Student: A lone tyrosine stands out among the leucines and charged residues of this mostly helical site. The target is a bacterial DUF465 domain-containing protein, and the binder is an antibody Fv.

Target: MDDEEAEREALERQLAELRAAHRALDARIARLEAEGVVDRLELQRLKKQKLALRDRIALLERYRLPDIIA

Starting design: VH: QVQLQQSGPRLVRPSQTLSLTCAISGDLLSSSGREWSWIRQSPSRGLEWLGRTQKLLRWINDYAVSVKSRITVNPDTSRNQFTLQLNSVTPEDTALYYCARFHLGGRDDFADYWGQGTLVTVSS VL: QSALTQPASVSGSPGQSITISCTGTSSDIWKRNSVSWYQQHPDKAPKVLLYDNSKRPSGVSSRFSGSKSGNTASLTISGLQAEDQADYHCSSENFLGIMVFGGGTKLTVL

This is the structural model for those sequences.
């Protein structure tokens, strides 16, 4: 059993979960915009959550790559 | 069999740094599928998750927004322990501090082992 | 970021059933959308009772059961006993997988 393989699998699992959350949030924002949003503060809050998800995904994407010799 | 043993000072002065240590026995800090967290409890705020560290190819930390600018969680694999460092404390940081292990079992995350708790008072 | 809302206190008599609620807002994005419950006696660390809304770890009595409908999770304690007098906390994970606790519920056994 290789601890590095287990860590990579856990990282990939977290990435998949974050990507699913990002898609769900994106769809929710799109629905609210299509319905003519009444609460602009709520829409702003959701967009901030989407940015946080994007930043976390980018961080984990950077760590999933094998070290590359310079 | 897993035990989390806390240590550190119980009295800290305002503006100083609160430092606590959680020593692990019966498990390895670097084992995959674990998250190592700090949680505090006060009458006014109840249970409050502060932050975690976990090994996902790299040590990756996450912190609560409320303390993000002041907190560091450090793993120490050679001593099989992890620490909490909270800078610039005020009396509002007075609380009962716990370390905890989250076992990810591939399902829901829950804290299955807790340290004994350390009551930290921030006072002049 | 929204909090999980619990009643501040509940009470019941020995042998009865009681239910403690935990409600989040529908506007939040929750990772896996599941709730865990912890029991805490005075001067002790919390102990997990339920995870994934209704699952019991080994050693937890079947008198503790849970469910979730919409944005509200429920912990039910049947056959109430004096030793059930404690604080009860619900928790879940927000969109980044960060743990969030409810405010806690003090159960009094009369």
């Amino acid at each position: 059993m290789d601890d590095e393989e287990a860590e990579r699998e856990a990282l990939e699992r977290q990435l998949a979960e974050l990507r699913a959350a990002h898609r769900a949030l994106d769809a929710r924002i799109a629905r609210l915009e299509a319905e003519g949003v009444v609460d602009r503060l709520e829409l702003q809050r959701l967009k901030k959550q989407k940015l946080a998800l994007r930043d976390r995904i980018a961080l984990l994407e950077r760590y999933r790559l094998p070290d590359i010799i310079a | 069999q897993v035990q989390l043993q806390q240590s550190g000072p119980r009295l800290v002065r305002p503006s100083q740094t609160l430092s606590l240590t959680c020593a692990i026995s019966g498990d390895l800090l670097s084992s995959s599928g674990r998250e190592w967290s700090w949680i505090r409890q006060s009458p006014s705020r109840g249970l409050e998750w502060l932050g975690r560290t976990q090994k996902l190819l790299r040590w990756i930390n996450d912190y609560a927004v409320s303390v993000k600018s002041r907190i560091t969680v450090n793993p120490d694999t050679s001593r099989n322990q992890f620490t909490l460092q909270l800078n610039s404390v005020t009396p509002e940081d007075t609380a009962l501090y716990y370390c905890a292990r989250f076992h990810l079992g591939g399902r829901d995350d829950f804290a299955d082992y807790w340290g004994q708790g350390t009551l930290v008072t921030v006072s002049s | 970021q929204s909090a999980l809302t619990q009643p501040a206190s509940v009470s019941g008599s020995p042998g009865q059933s009681i239910t403690i609620s935990c409600t989040g807002t529908s506007s939040d994005i929750w990772k896996r959308n599941s709730v865990s419950w912890y029991q805490q006696h005075p001067d002790k660390a919390p102990k997990v009772l339920l995870y994934d809304n209704s699952k019991r770890p080994s050693g937890v009595s079947s008198r503790f059961s849970g469910s979730k409908s919409g944005n509200t999770a429920s912990l039910t304690i049947s056959g109430l006993q004096a030793e059930d007098q404690a604080d009860y906390h619900c928790s879940s994970e927000n969109f980044l997988g960060i743990m969030v606790f409810g405010g806690g519920t003090k159960l009094t056994v009369l």

Tutor: Every structure and outcome we discuss is computed, and none is measured. Numbering runs sequentially along each chain, and binder residues are marked VH or VL.

Student: If VH L104Q and G106K are made, does binding suffer?

Tutor: No, predicted binding improves, and this mutant becomes the parent sequence. Neither CDR-H3 position holds a steady target contact before or after, so the contacts leave the gain unexplained.

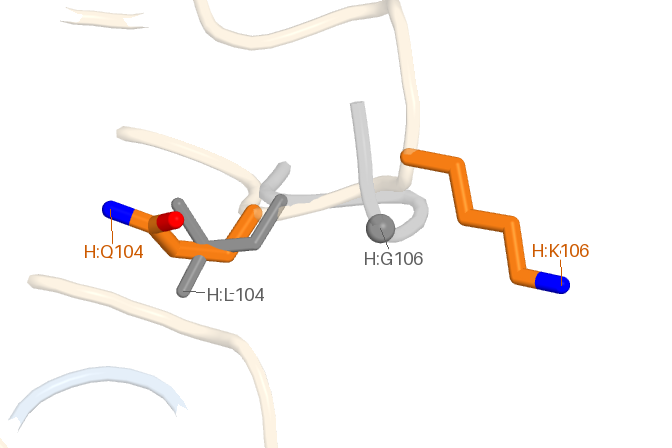
VH L104Q and G106K, with old side chains gray and new ones orange; target residues, blue in close-ups, are too distant to appear. Throughout, dashed lines are the polar contacts of just the one model drawn; the text counts only contacts that most of the models share.

Student: Is my colleague right that VH K55H with I60M binds more poorly than the parent sequence?

Tutor: Yes, far more poorly in the prediction. In the parent, VH K55 forms a salt bridge with target E7, and VH I60 rests against target L60 and Y63. The mutant cannot be placed reliably. Histidine, shorter and mostly neutral, probably sacrifices the bridge, though methionine may contribute too.

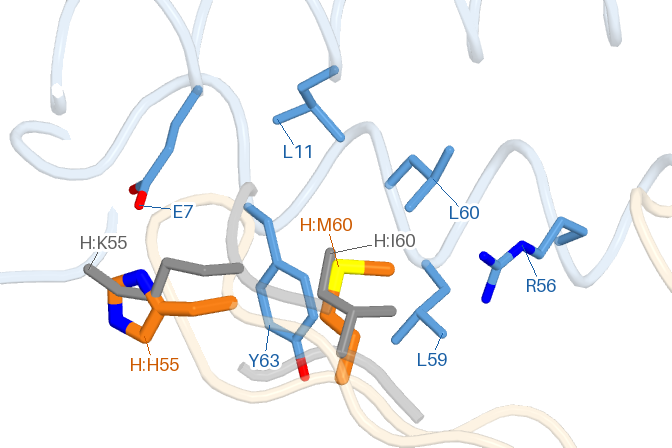
VH K55H and I60M near target E7, L60 and Y63.

Student: Assume VH Q54E and L57K, with VL W30I and F95M. Is binding predicted to drop?

Tutor: Yes, sharply, and the modelled pose becomes uncertain. In the parent, VH Q54 hydrogen-bonds to target Q14, VH L57 lies against target E7, R8 and L11, and VL F95 covers target Q49 and L53. VL W30 has no lasting contact. The new charges or the missing phenyl ring could be responsible.

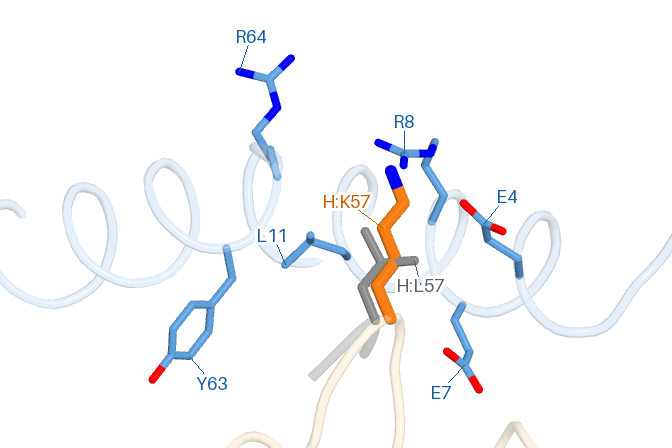
VH L57K, laid onto the parent's pose, near target E7, R8 and L11.

Student: How do VH L56D and L57Q, with VL W30M and F95T, affect recognition?

Tutor: Predicted recognition suffers badly, with no dependable pose. VH L56 normally nestles against target A10 and L11. It turns polar along with VH L57 and VL F95, which plausibly strips away too much hydrophobic packing.

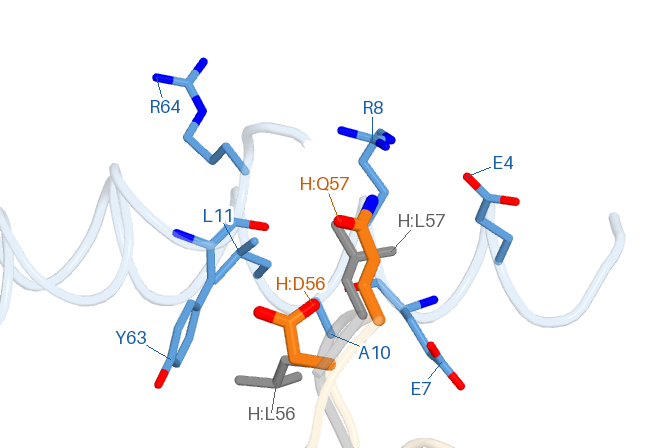
VH L56D and L57Q, laid onto the parent's pose, near target E7, A10 and L11.

Student: Would VH R34Y and D108E, with VL E93R, cost any binding?

Tutor: No, binding is expected to improve, making this the new parent sequence. These positions, in CDR-H1, H3 and L3, lack steady target contacts in either form. Loop shape or charge balance might matter, but the contacts cannot say.

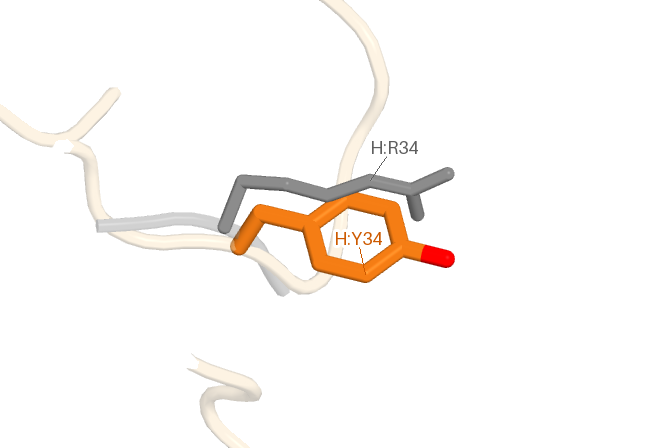
VH R34Y, with no target residue near enough to draw.

Student: My colleague thinks VH K55V with VL F95Y and L96W weakens binding. Do you agree?

Tutor: Yes, predicted binding is far weaker, and no trustworthy pose emerges. Valine cannot form the salt bridge to target E7. In CDR-L3, VL F95 and L96 sit together against target A52 and L53, where larger side chains may not fit.

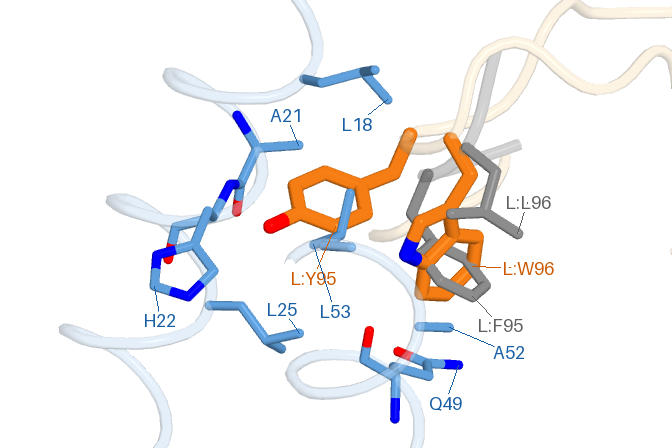
VL F95Y and L96W, laid onto the parent's pose, near target Q49, A52 and L53.

Student: Suppose VH K55Y and R58Y come with VL D28Y and L96E. Does predicted binding fall?

Tutor: Yes, steeply, leaving the pose unresolved. Three salt bridges lose their binder partner: VH K55 with target E7, VH R58 with target D67, and VL D28 with target R31. A charge also replaces the leucine facing target A52 and L53. Any of these could hurt.

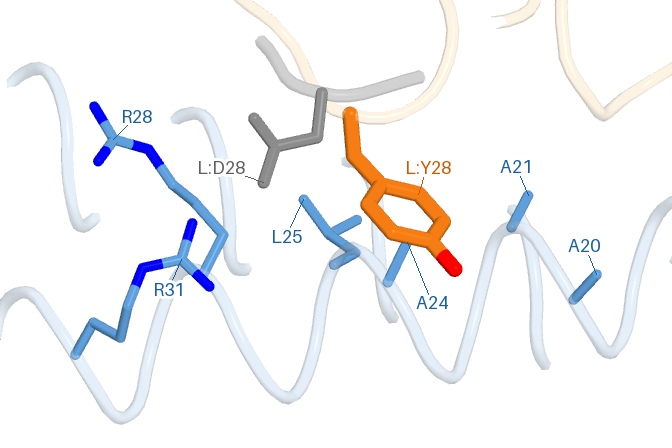
VL D28Y, laid onto the parent's pose, near target A24, R28 and R31.

Student: Help me understand what VH Q104M and K106W do to recognition.

Tutor: It deteriorates greatly in the model, which finds no reliable placement. In the current parent, VH Q104 has a backbone hydrogen bond with target R13, while VH K106 grazes target R13 and E17. Two hydrophobic replacements may suit this charged patch poorly, or reshape CDR-H3.

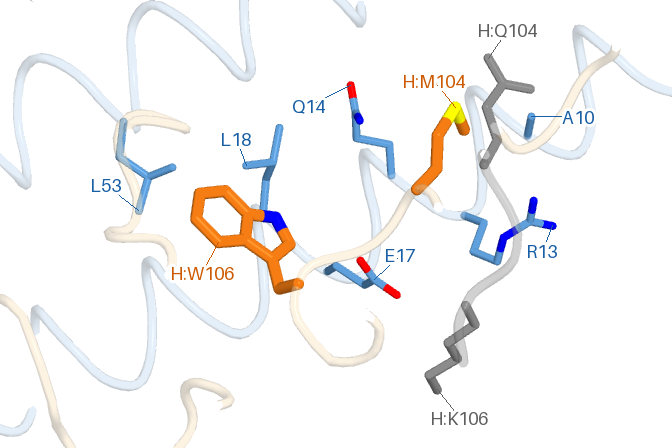
VH Q104M and K106W near target R13, Q14 and E17.

Student: If VH R58K and I60L are made with VL R32F and I98L, does binding suffer?

Tutor: No, computed binding improves, and this becomes the parent sequence. VH K58 keeps arginine's packing against target Y63 and its bridge to target D67. VH L60 still meets target Y63, but trades target L60 for L59. Neither new VL residue makes steady contact, and a faint touch on target A20 goes.

Elsewhere, VH L57 leaves target L11, while backbone hydrogen bonds appear between VH W59 and target Y63, and between VL L96 and target R56. That suggests better seating, though no single mutation can take the credit.

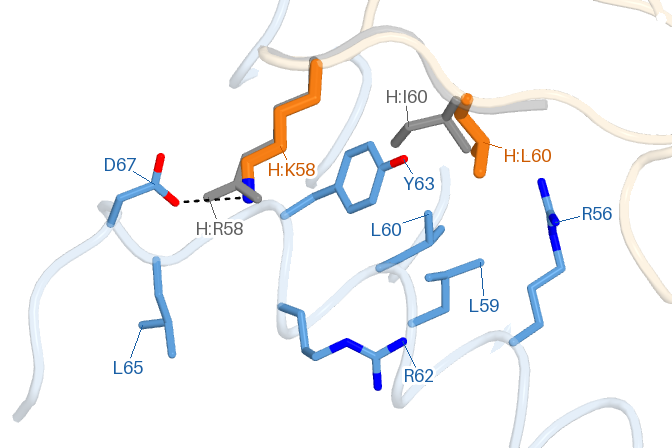
VH R58K and I60L near target L59, Y63 and D67.

Student: Is it true, as my colleague suspects, that VH L57V, L60G and G105A with VL I29Y binds less well?

Tutor: Yes, predicted binding is worse. VH V57 loses target E4 and the backbone bond to target E7. VH G60, lacking a side chain, only brushes target Y63, and VL Y29 gives up isoleucine's contact with target L25. VH A105, like the glycine, skims target R13. VH L56 gains target Q14 and Y63, apparently too little to compensate.

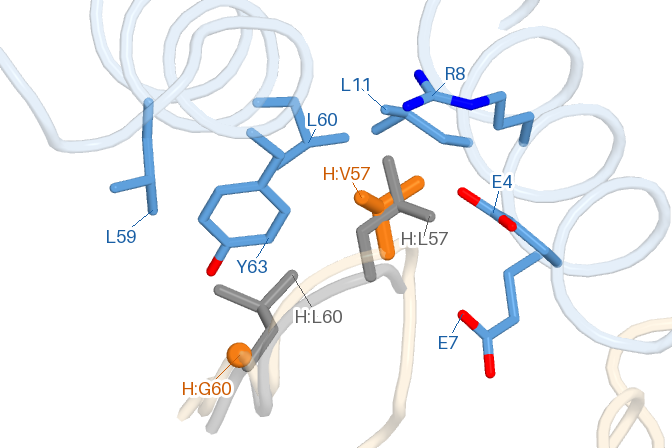
VH L57V and L60G near target E7, R8, L59 and Y63.

Student: Assume VH L57M, L60Y and K106R, plus VL L96F. Is a drop predicted?

Tutor: Yes, a large one, without a credible pose. Three packing leucines change at once. Aromatic rings may crowd the helical surface around target L59 or L53, but these effects cannot be separated.

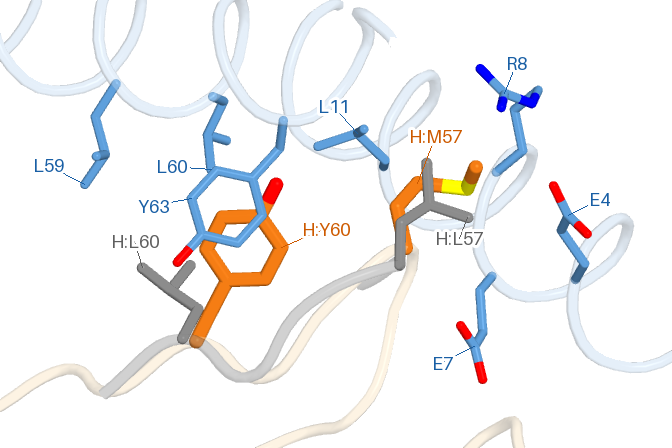
VH L57M and L60Y, laid onto the parent's pose, near target E7, L59 and Y63.

Student: What happens to recognition with VH S32H and L56D, plus VL D28N and L96I?

Tutor: It is predicted to suffer severely, and the placement is uncertain. VH S32 and VL D28 hardly reach the target in the parent. Likelier causes are aspartate facing nonpolar target A10 and L11, or isoleucine's different branching against target A52, L53 and R56.

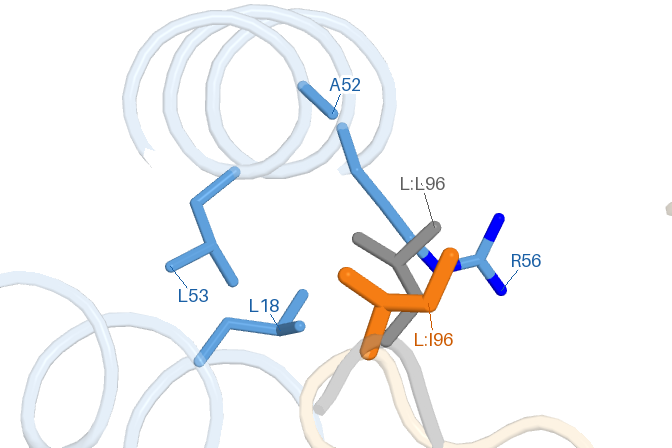
VL L96I, laid onto the parent's pose, near target A52, L53 and R56.

Student: Would binding suffer with VH L57G, K58R and K106R?

Tutor: No, predicted binding holds about steady, and the parent sequence stays. VH G57 loses leucine's packing but retains the backbone bond to target E7. VH R58 stays against target Y63, exchanging the bridge to target D67 for a hydrogen bond to target R62's backbone. New packing, of VH R106 on target E17 and VH L60 on target L60, may offset the losses.

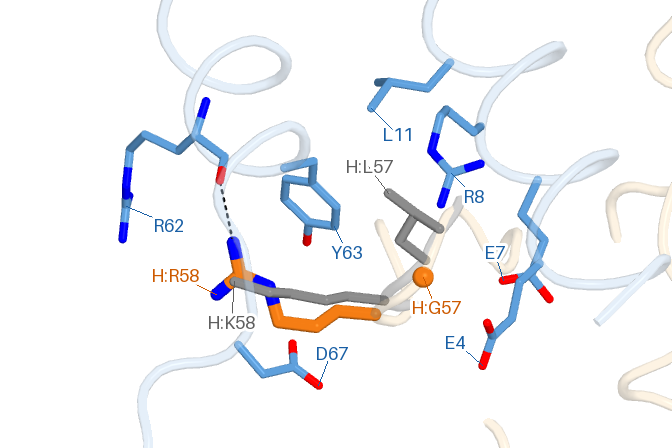
VH L57G and K58R near target E7, R62, Y63 and D67.

Student: My colleague expects weaker binding from VH L56S with VL D28F. What is your opinion?

Tutor: The prediction agrees: far weaker, with no convincing pose. Small, polar serine probably cannot replace leucine against target A10 and L11, consistent with the aspartate mutants. Still, the new VL phenylalanine near target R28 could share the blame.

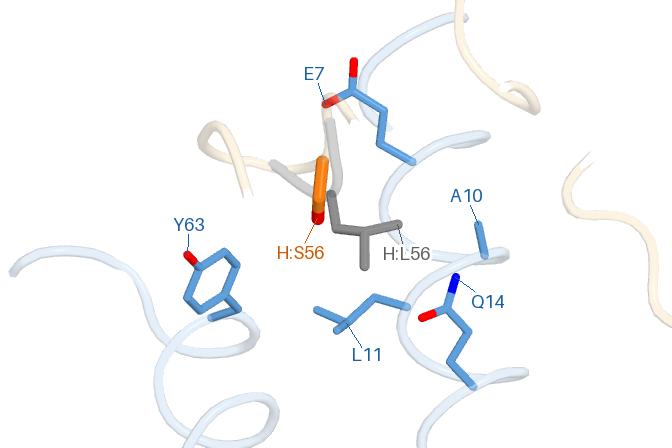
VH L56S, laid onto the parent's pose, near target A10 and L11.

Student: Suppose VH L57K and K58R are introduced. Does predicted binding decline?

Tutor: Yes, it declines. VH K57 keeps the backbone bond to target E7 but loses the packing, and VH R58 keeps target Y63 but loses target D67. VH L56 gains target Y63 and VL W30 gains target L25, seemingly without making up the difference.

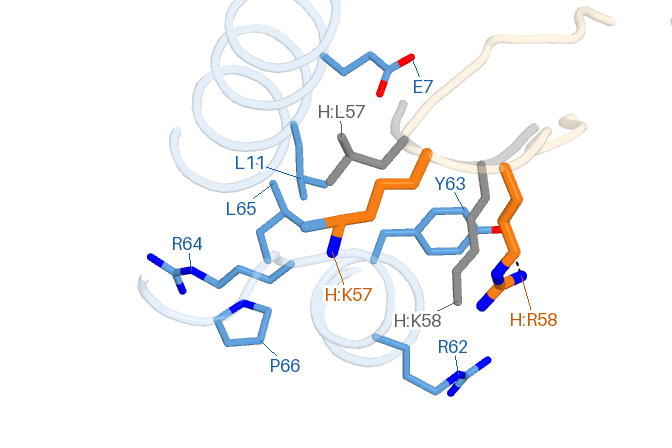
VH L57K and K58R near target E7, L11 and Y63.

Student: Which design comes out best overall?

Tutor: The one carrying VH R34Y, R58K, I60L, L104Q, G106K and D108E, with VL R32F, E93R and I98L. It is predicted to bind far better than the start, through a confidently modelled interface.

Final design: VH: QVQLQQSGPRLVRPSQTLSLTCAISGDLLSSSGYEWSWIRQSPSRGLEWLGRTQKLLKWLNDYAVSVKSRITVNPDTSRNQFTLQLNSVTPEDTALYYCARFHQGKREDFADYWGQGTLVTVSS VL: QSALTQPASVSGSPGQSITISCTGTSSDIWKFNSVSWYQQHPDKAPKVLLYDNSKRPSGVSSRFSGSKSGNTASLTISGLQAEDQADYHCSSRNFLGLMVFGGGTKLTVL

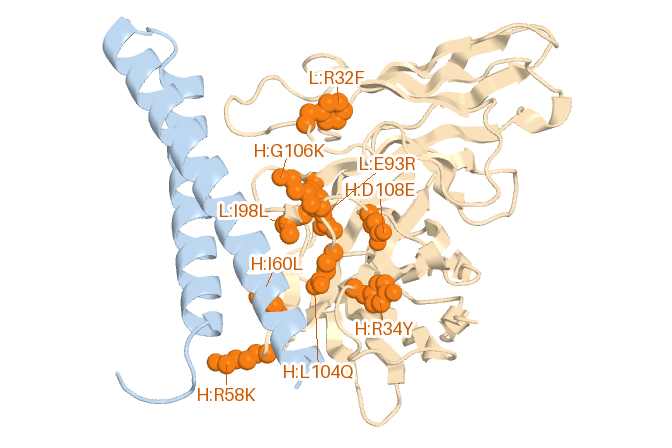
The final complex, with the target pale blue, the binder pale orange and side chains differing from the start as orange spheres.

Student: So what does this target want from a binder?

Tutor: The predictions favor hydrophobic packing flanked by salt bridges. In CDR-H2, that means lysine at VH 55 for target E7, leucine at VH 56 for target A10 and L11, a positive residue at VH 58 for target Y63 and D67, and leucine or isoleucine at VH 60 for target Y63. VH 57 can lose its side chain in at least one combination that preserves its backbone bond. VL I29 covers target L25, while VL F95 and L96 cover target A52 and L53. Polar side chains seem preferable at VH 104 and 106.

Because the mutations come in groups, each preference is an inference. With that caution, the predictions argue against removing the charge at VH 55, making VH 56 polar, or altering the VL F95 and L96 pair.